# Designing a minibinder against a Clostridium YokE-like PH domain-containing protein

The target is a YokE-like PH domain-containing protein from Clostridium.

Target sequence: MASIKKLINLVKDNFEEGEEILSYVDGAFQATVRNKSTLRSGILVATNRKVRFCGKRLFFIYDDVIEYCDIYKVEITKEKFGDTIFIDGKKKSYFMKFVISKDVKKFLDTLQHFKGKRL

Starting binder: NKKEIEKLKKRLLYLNREIIVMMHETGEVVDKSAAITWALLKLISEDLSELQSRAEKMKGKQDEDLLAGFFATANIAEAFLKIISKKLNQ

Backbone model:
């Protein structure tokens, strides 16, 4: 996994004017579509606009966006090898797995504040 | 030396996460070399899980012996991940 500092710089490349990072976590991001899923190490970033994923492995940059208005529910489960954040969205479900960071509560609070809101 | 033990537990958690991600990537490639790599990653993940379970059960003064075991296992796992990562990049 690329360094967190590098990933933060990469995610900022896609920022809108006035967009700022409010909180982030690092982990293994999983999006499930049509019973197919990928698992990518990276950062999941809550901004004042949306939730953004950024990961890099080898030559490839993986990014994804979750609009706050598309989020129905956010849950955290403590597991043996780290926390799992579940994001239930309108079109697909997302997991951020193996989250070891102490900032997970701040990240959850941020998502709970913005979920369902159109920004 | 509680601080050192917690630092090593955290390192093992990060190593396990990286191994699981590599298992997913290797499982997307269908050939004999990928199958062998997947099996080795699985064995390493199981060893890390066993060490984590022992660390969670340990209380008291023998933490330094467990610490040495954690350090050795973490170094071996990191060396394996570097070798596999280089091979996948070629």
């Amino acid at each position: 996994m690329a360094s967190i500092k590098k990933l933060i710089n990469l995610v900022k490349d896609n920022f809108e004017e006035g967009e700022e990072i409010l909180s982030y976590v690092d982990g293994a991001f999983q999006a499930t579509v049509r019973n197919k899923s990928t698992l990518r190490s990276g950062i999941l970033v809550a901004t004042n606009r949306k939730v953004r994923f950024c990961g890099k492995r080898l030559f490839f940059i993986y990014d994804d966006v979750i609009e706050y208005c598309d989020i129905y529910k956010v849950e955290i489960t403590k597991e043996k090898f780290g926390d799992t954040i579940f994001i239930d969205g309108k079109k697909k479900s997302y997991f951020m797995k193996f989250v070891i960071s102490k900032d997970v509560k701040k990240f959850l609070d941020t998502l709970q504040h913005f979920k369902g809101k159109r920004l | 030396n509680k601080k050192e033990i917690e630092k090593l537990k955290k390192r093992l958690l990060y190593l396990n996460r990286e191994i699981i991600v590599m298992m997913h990537e290797t499982g997307e490639v269908v050939d004999k070399s990928a199958a062998i790599t997947w099996a080795l990653l699985k064995l390493i993940s199981e060893d890390l899980s066993e060490l984590q379970s022992r660390a969670e059960k340990m209380k008291g003064k023998q933490d330094e012996d467990l610490l040495a075991g954690f350090f050795a296992t973490a170094n071996i796992a990191e060396a394996f991940l570097k070798i596999i990562s280089k091979k996948l990049n070629q």

All structures and outcomes here are computed predictions, and none is an experimental measurement.

## Across the binder's helices

The first variant combines I20->P and E28->M in binder helix 1. The starting design has no reliable pose on the target, so neither old residue has contacts to assign. Checked in silico, the pair looks like a downgrade and is dropped. The pose stays unresolved. Proline may disrupt the helix, but its effect can't be separated from that of the methionine.

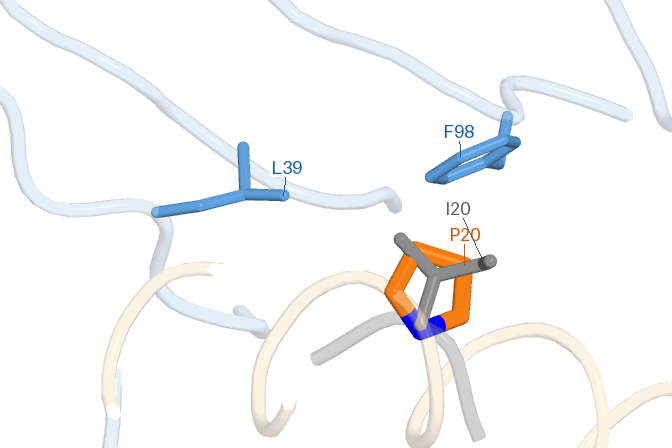
Binder change I20->P near target L39 and F98, with the old side chain in gray, the new one in orange and target residues in blue. In every panel, a dashed line is a polar contact in that particular model; the description keeps to bonds found in a majority of the models.

K10->L replaces a helix 1 lysine whose contacts are also unknown. This variant is predicted to keep about the same affinity. Trading the charge for a hydrophobic side chain still gives no dependable pose, and the starting sequence remains the working design.

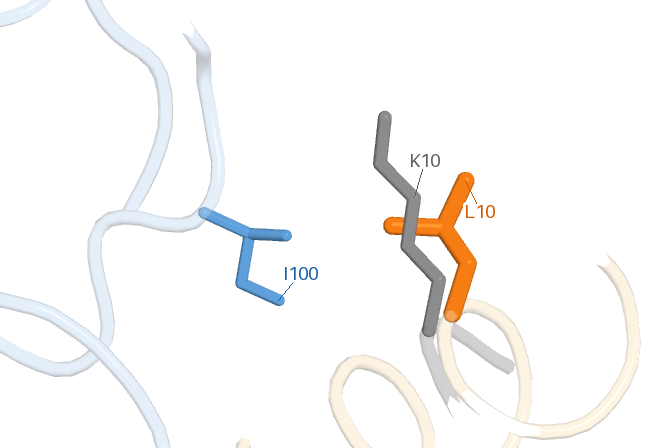
Binder change K10->L, shown with target I100.

Next the binder is altered by L43->E in helix 2, again with no known contacts for the old residue. Its predicted grip loosens, so L43 stays. Glutamate might disturb packing between the binder's helices, though without a pose that is only a guess.

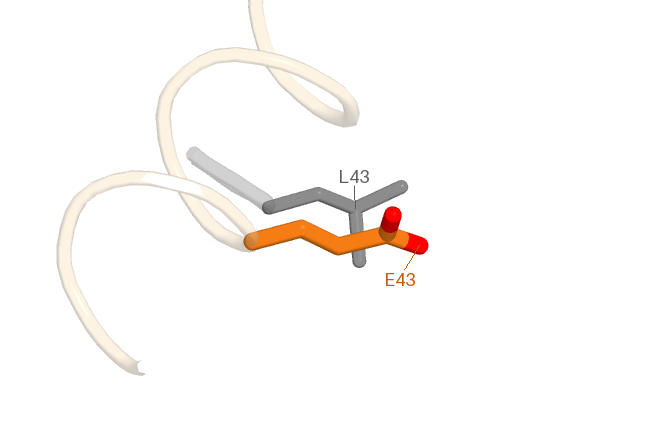
Binder change L43->E, with no target residue near enough to draw.

D47->Y in helix 2 comes with A68->K in helix 3, and neither old residue can yet be placed against the target. With both present, the binder's modelled hold tightens, and this becomes the working design. There is now a credible pose, yet neither Y47 nor K68 touches the target consistently. The benefit may come through the binder's own fold, and neither change can be credited alone.

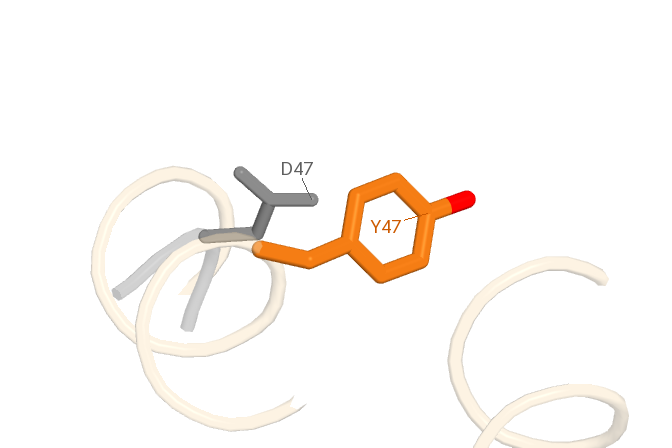
Binder change D47->Y, with no target residue within drawing range.

## The target's R40 and R57, and binder helix 2

E25->Y and E28->K replace glutamates in helix 1. In the working design, binder E25 lies against target R57 and forms a salt bridge with it, while binder E28 pairs with target R40. The computed result is a downgrade, and both glutamates stay. The variant has no trustworthy pose. Both arginines lose their acidic partners and a positive charge is added, which probably suits this basic patch poorly.

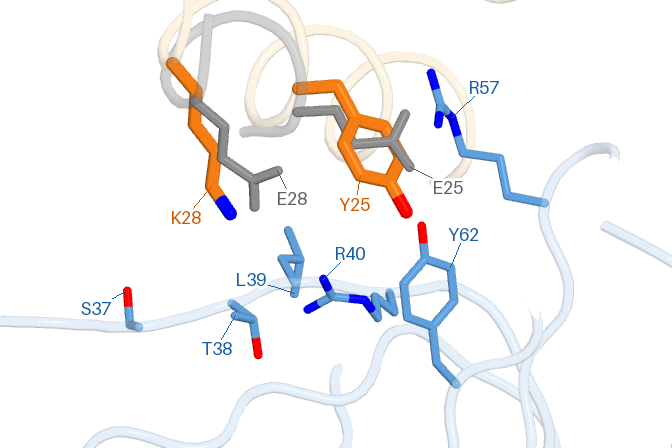
Binder changes E25->Y and E28->K, shown with target residues including L39, R40 and R57.

W38->R replaces a helix 2 tryptophan that has no stable contact with the target. The variant gains predicted affinity and becomes the working design. Binder R38 makes no lasting contact either, and binder N16 stops touching target F81, so the contacts don't explain the gain.

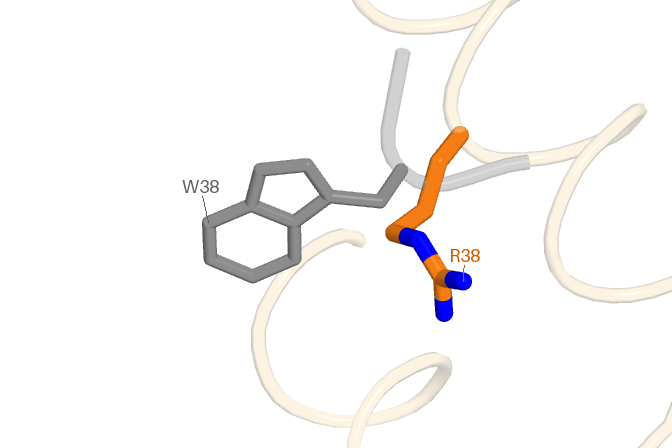
Binder change W38->R, with no target residue close enough to show.

## Helix 1 and the strands around target L39 and D26

The binder is next altered by H24->Y and E28->D. Binder H24 rests on target T38 and L39, and binder E28 bridges to target R40. The modelled grip weakens, and the pair is dropped.

Y24 keeps the contact with target L39 and hydrogen bonds to target Q30, but leaves target T38. Binder N16 regains target F81, while D28 has no steady partner. Aspartate has the same charge as glutamate but is one carbon shorter, so it may simply fail to reach the arginine. The tyrosine could also contribute to the loss.

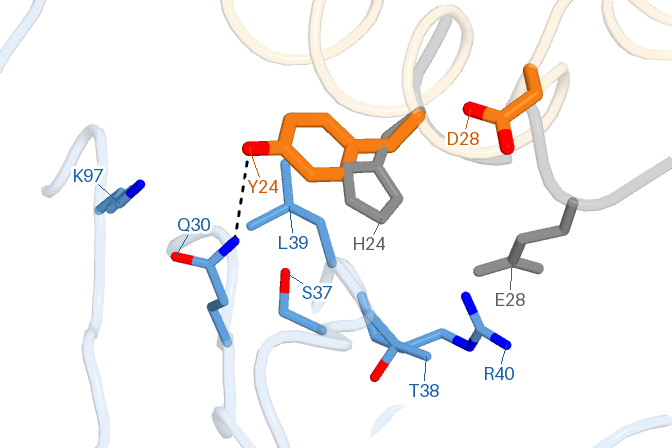
Binder changes H24->Y and E28->D, shown with target residues including Q30, T38, L39 and R40.

V21->K changes a helix 1 valine that sits against target L39. With lysine there, the binder's hold is expected to loosen sharply, so V21 stays. No convincing pose remains. A long, charged side chain is probably a poor replacement in a close hydrophobic contact, especially with target R40 nearby.

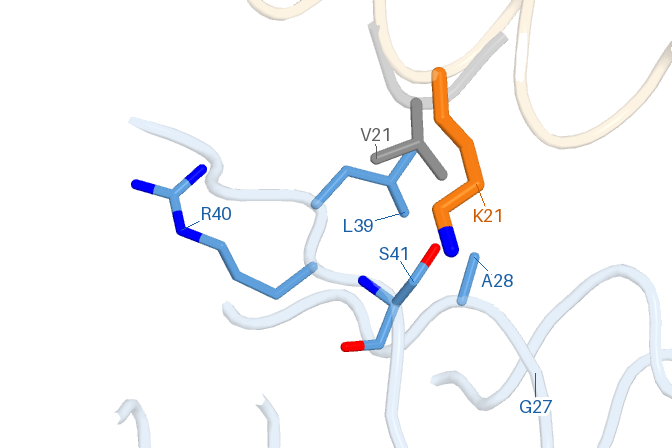
Binder change V21->K laid onto the earlier design's pose, with target G27, A28, L39, R40 and S41.

R17->G and E28->V are made together in helix 1. Binder R17 forms a salt bridge with target D26, hydrogen bonds to the backbone of target D26 and F98, and lies against target D26, G27, A28 and F98. Binder E28 pairs with target R40. In silico this looks like a major downgrade, and it is discarded. The model can no longer place the binder reliably. Neither replacement can form a salt bridge, and glycine also tends to destabilize helices, so several losses may be adding up.

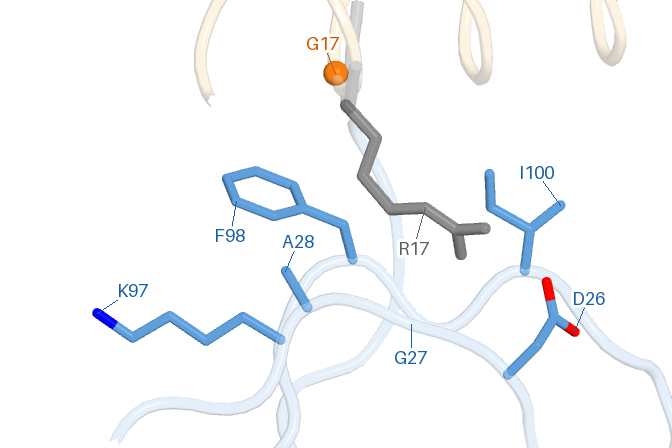
Binder change R17->G laid onto the earlier design's pose, with target residues including D26, G27, A28 and F98.

V21->Y returns to the binder valine that touches target L39. This variant loses a great deal of predicted affinity and is set aside. Its pose is unresolved too. Charge alone can't explain both results at position 21, since tyrosine is neutral. Both replacements are larger and carry polar ends, which suggests a snug site suited to a small hydrophobic residue.

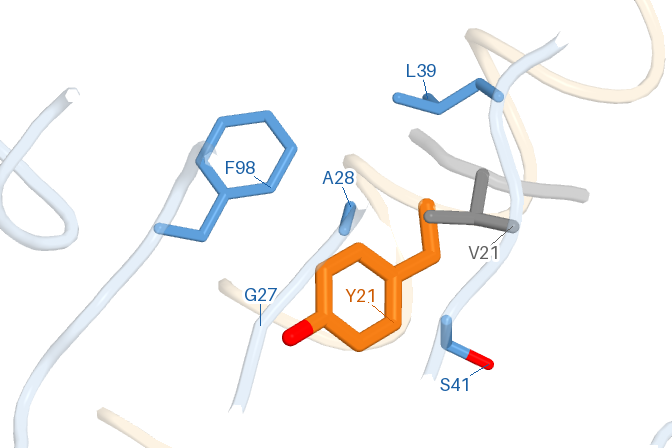
Binder change V21->Y, shown with target G27, A28, L39, S41 and F98.

## The charged contacts at target R57, D26 and R40

The binder is altered by E25->D in helix 1 and N89->Q at the end of helix 3. Binder E25 packs and pairs with target R57, while binder N89 hydrogen bonds to that arginine and touches target L58. The predicted grip loosens, and neither change is kept.

D25 still lies against target R57 and now bridges to both target R40 and R57, but binder E28 loses its own bridge to R40. Q89 touches target R57 and L58 without the hydrogen bond. The new salt bridge may merely displace an existing one, although either change could account for the decline.

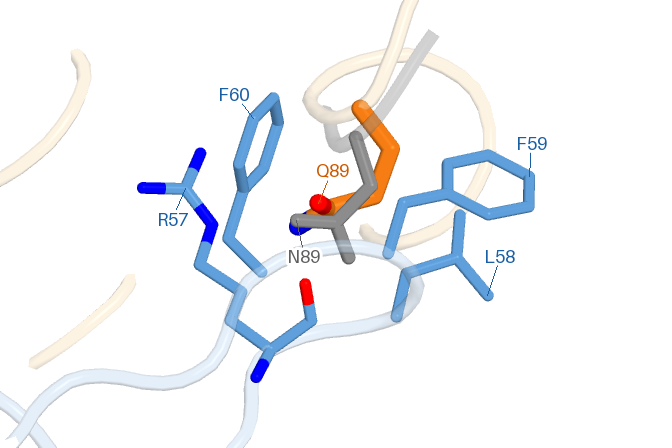
Binder change N89->Q, shown with target R57, L58, F59 and F60.

R17->Q changes only the binder arginine that pairs with target D26 and reaches across target G27, A28 and F98. With glutamine in place, the computed hold becomes far weaker, so R17 stays. The pose is no longer dependable. Glutamine can hydrogen bond and suits a helix, so the likely loss is arginine's charge, reach and flat guanidinium group. This fits the earlier glycine variant, and here no second change clouds the result.

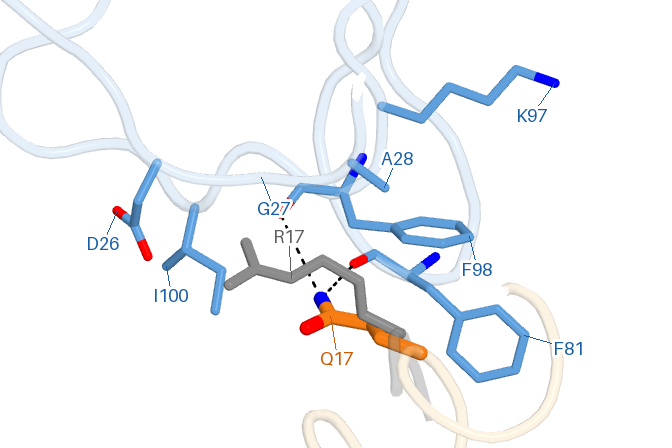
Binder change R17->Q, shown with target residues including D26, G27, A28 and F98.

E25->K comes with L88->D in helix 3. Binder E25 is the salt-bridge partner of target R57, which binder L88 only grazes. Checked computationally, the pair looks like a severe downgrade and is dropped. No clear pose emerges. Lysine would put a positive charge beside the arginine, though replacing the leucine with an acid might also unsettle the binder's packing.

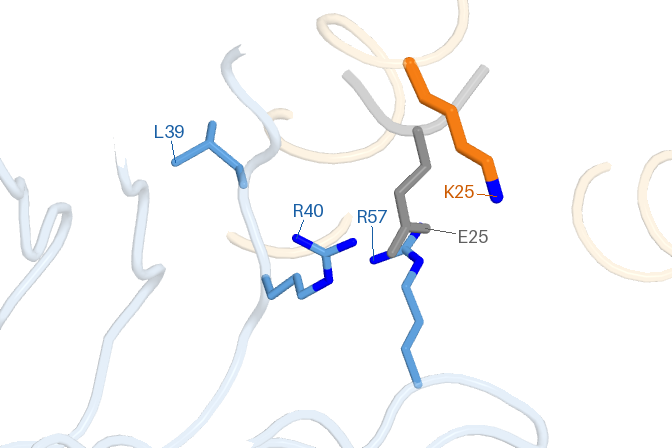
Binder change E25->K, shown with target L39, R40 and R57.

E28->K now appears alone, replacing the binder glutamate that pairs with target R40. The variant is predicted to lose much of its affinity, and E28 stays. A pose survives, with K28 close to the like charge of target R40 and a new hydrogen bond from binder E18 to target S41. Turning attraction into repulsion probably outweighs that bond. Every variant at position 28 gives up the glutamate's charge or its reach, but only this one isolates the position.

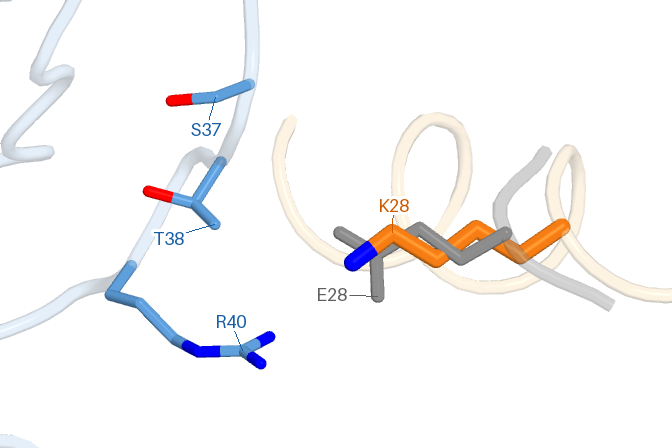
Binder change E28->K, shown with target S37, T38 and R40.

The binder is then altered by E25->N alone, at the glutamate that lies against target R57 and pairs with it. Its modelled grip loosens greatly, and the change is rejected. The binder again has no settled pose. Asparagine is shorter and neutral, and among the variants at position 25 only the one with aspartate keeps a pose. That points to negative charge as the main requirement.

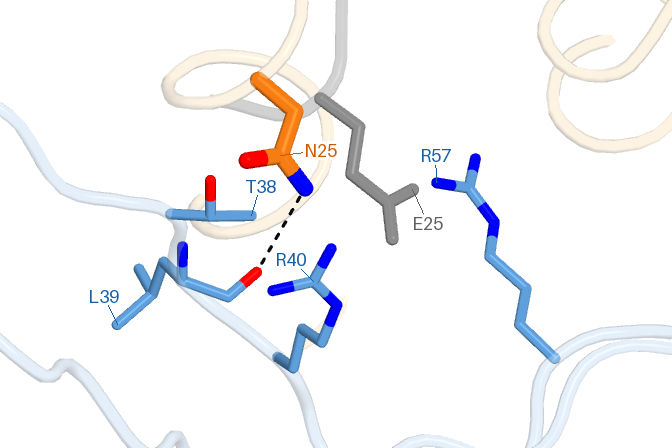
Binder change E25->N, shown with target T38, L39, R40 and R57.

## The end of helix 1

G27->L replaces a binder glycine late in helix 1 that makes no consistent target contact. Provided the leucine is present, the predicted hold tightens greatly, and this becomes the working design.

Binder L27 has no steady target contact either, but the interface shifts elsewhere. Binder Y14 leaves target I100 to lie against target M1 and hydrogen bond to its backbone. Binder N16 regains target F81, and binder N89 loses target L58. Leucine favors a helix much more than glycine does, so it may steady the helix that carries most of the interface, though the contacts don't establish that.

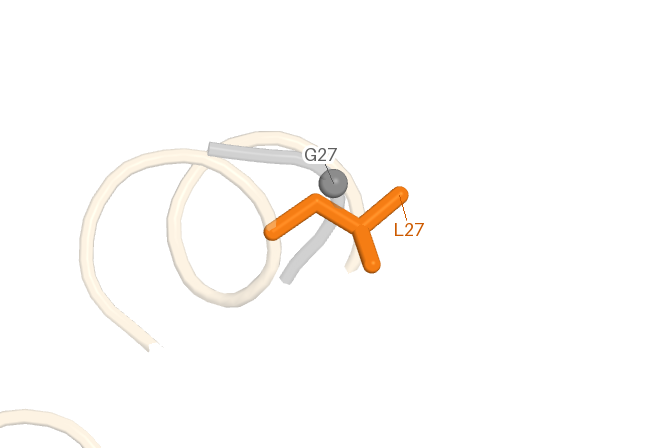
Binder change G27->L, with no target residue near enough to be shown.

## The whole interface

The best design overall carries G27->L, W38->R, D47->Y and A68->K. It is predicted to bind far better than the start, and its modelled interface is well defined.

Final binder: NKKEIEKLKKRLLYLNREIIVMMHETLEVVDKSAAITRALLKLISEYLSELQSRAEKMKGKQDEDLLKGFFATANIAEAFLKIISKKLNQ

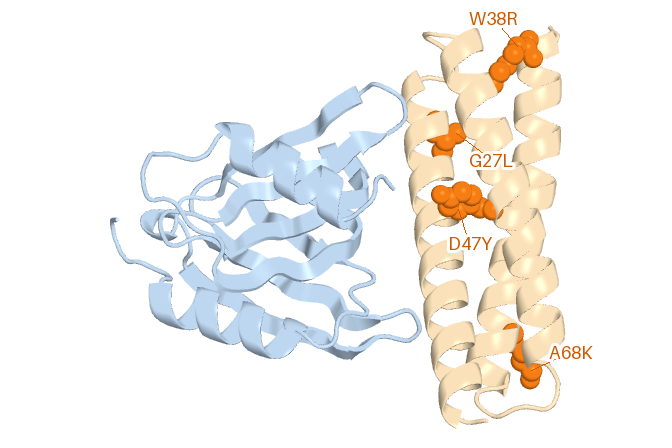
The final complex, with the target in pale blue, the binder in pale orange and the side chains that differ from the start as orange spheres.

The predictions favor a binder that presents helix 1 to the target's strands and neighboring loops, with well-matched charges around a hydrophobic center. Single changes give the clearest support to arginine at binder position 17 for target D26 and F98, a small hydrophobic residue at 21 for target L39, and glutamates at 25 and 28 for target R57 and R40.

Other contacts are less well tested. Binder E18 also pairs with target R57 and hydrogen bonds to target M1 and S41, while binder Y14 touches target M1 and binder H24 touches target L39. Binder L13, N16, L66 and F70 gather around target F81, and binder I20 meets target F98. Binder M22, I36, A39 and L40 give nonpolar cover to the stretch containing target R57, L58 and F60.

The predictions argue against neutralizing R17 or E25, placing positive charge opposite the target's R40 and R57, or putting a large, polar-tipped residue at 21. Shortening the glutamates also looks unfavorable, though it is only tried alongside other changes. Finally, none of the retained changes touches the target steadily, so the predictions favor preserving the central contacts while tuning the helices that support them.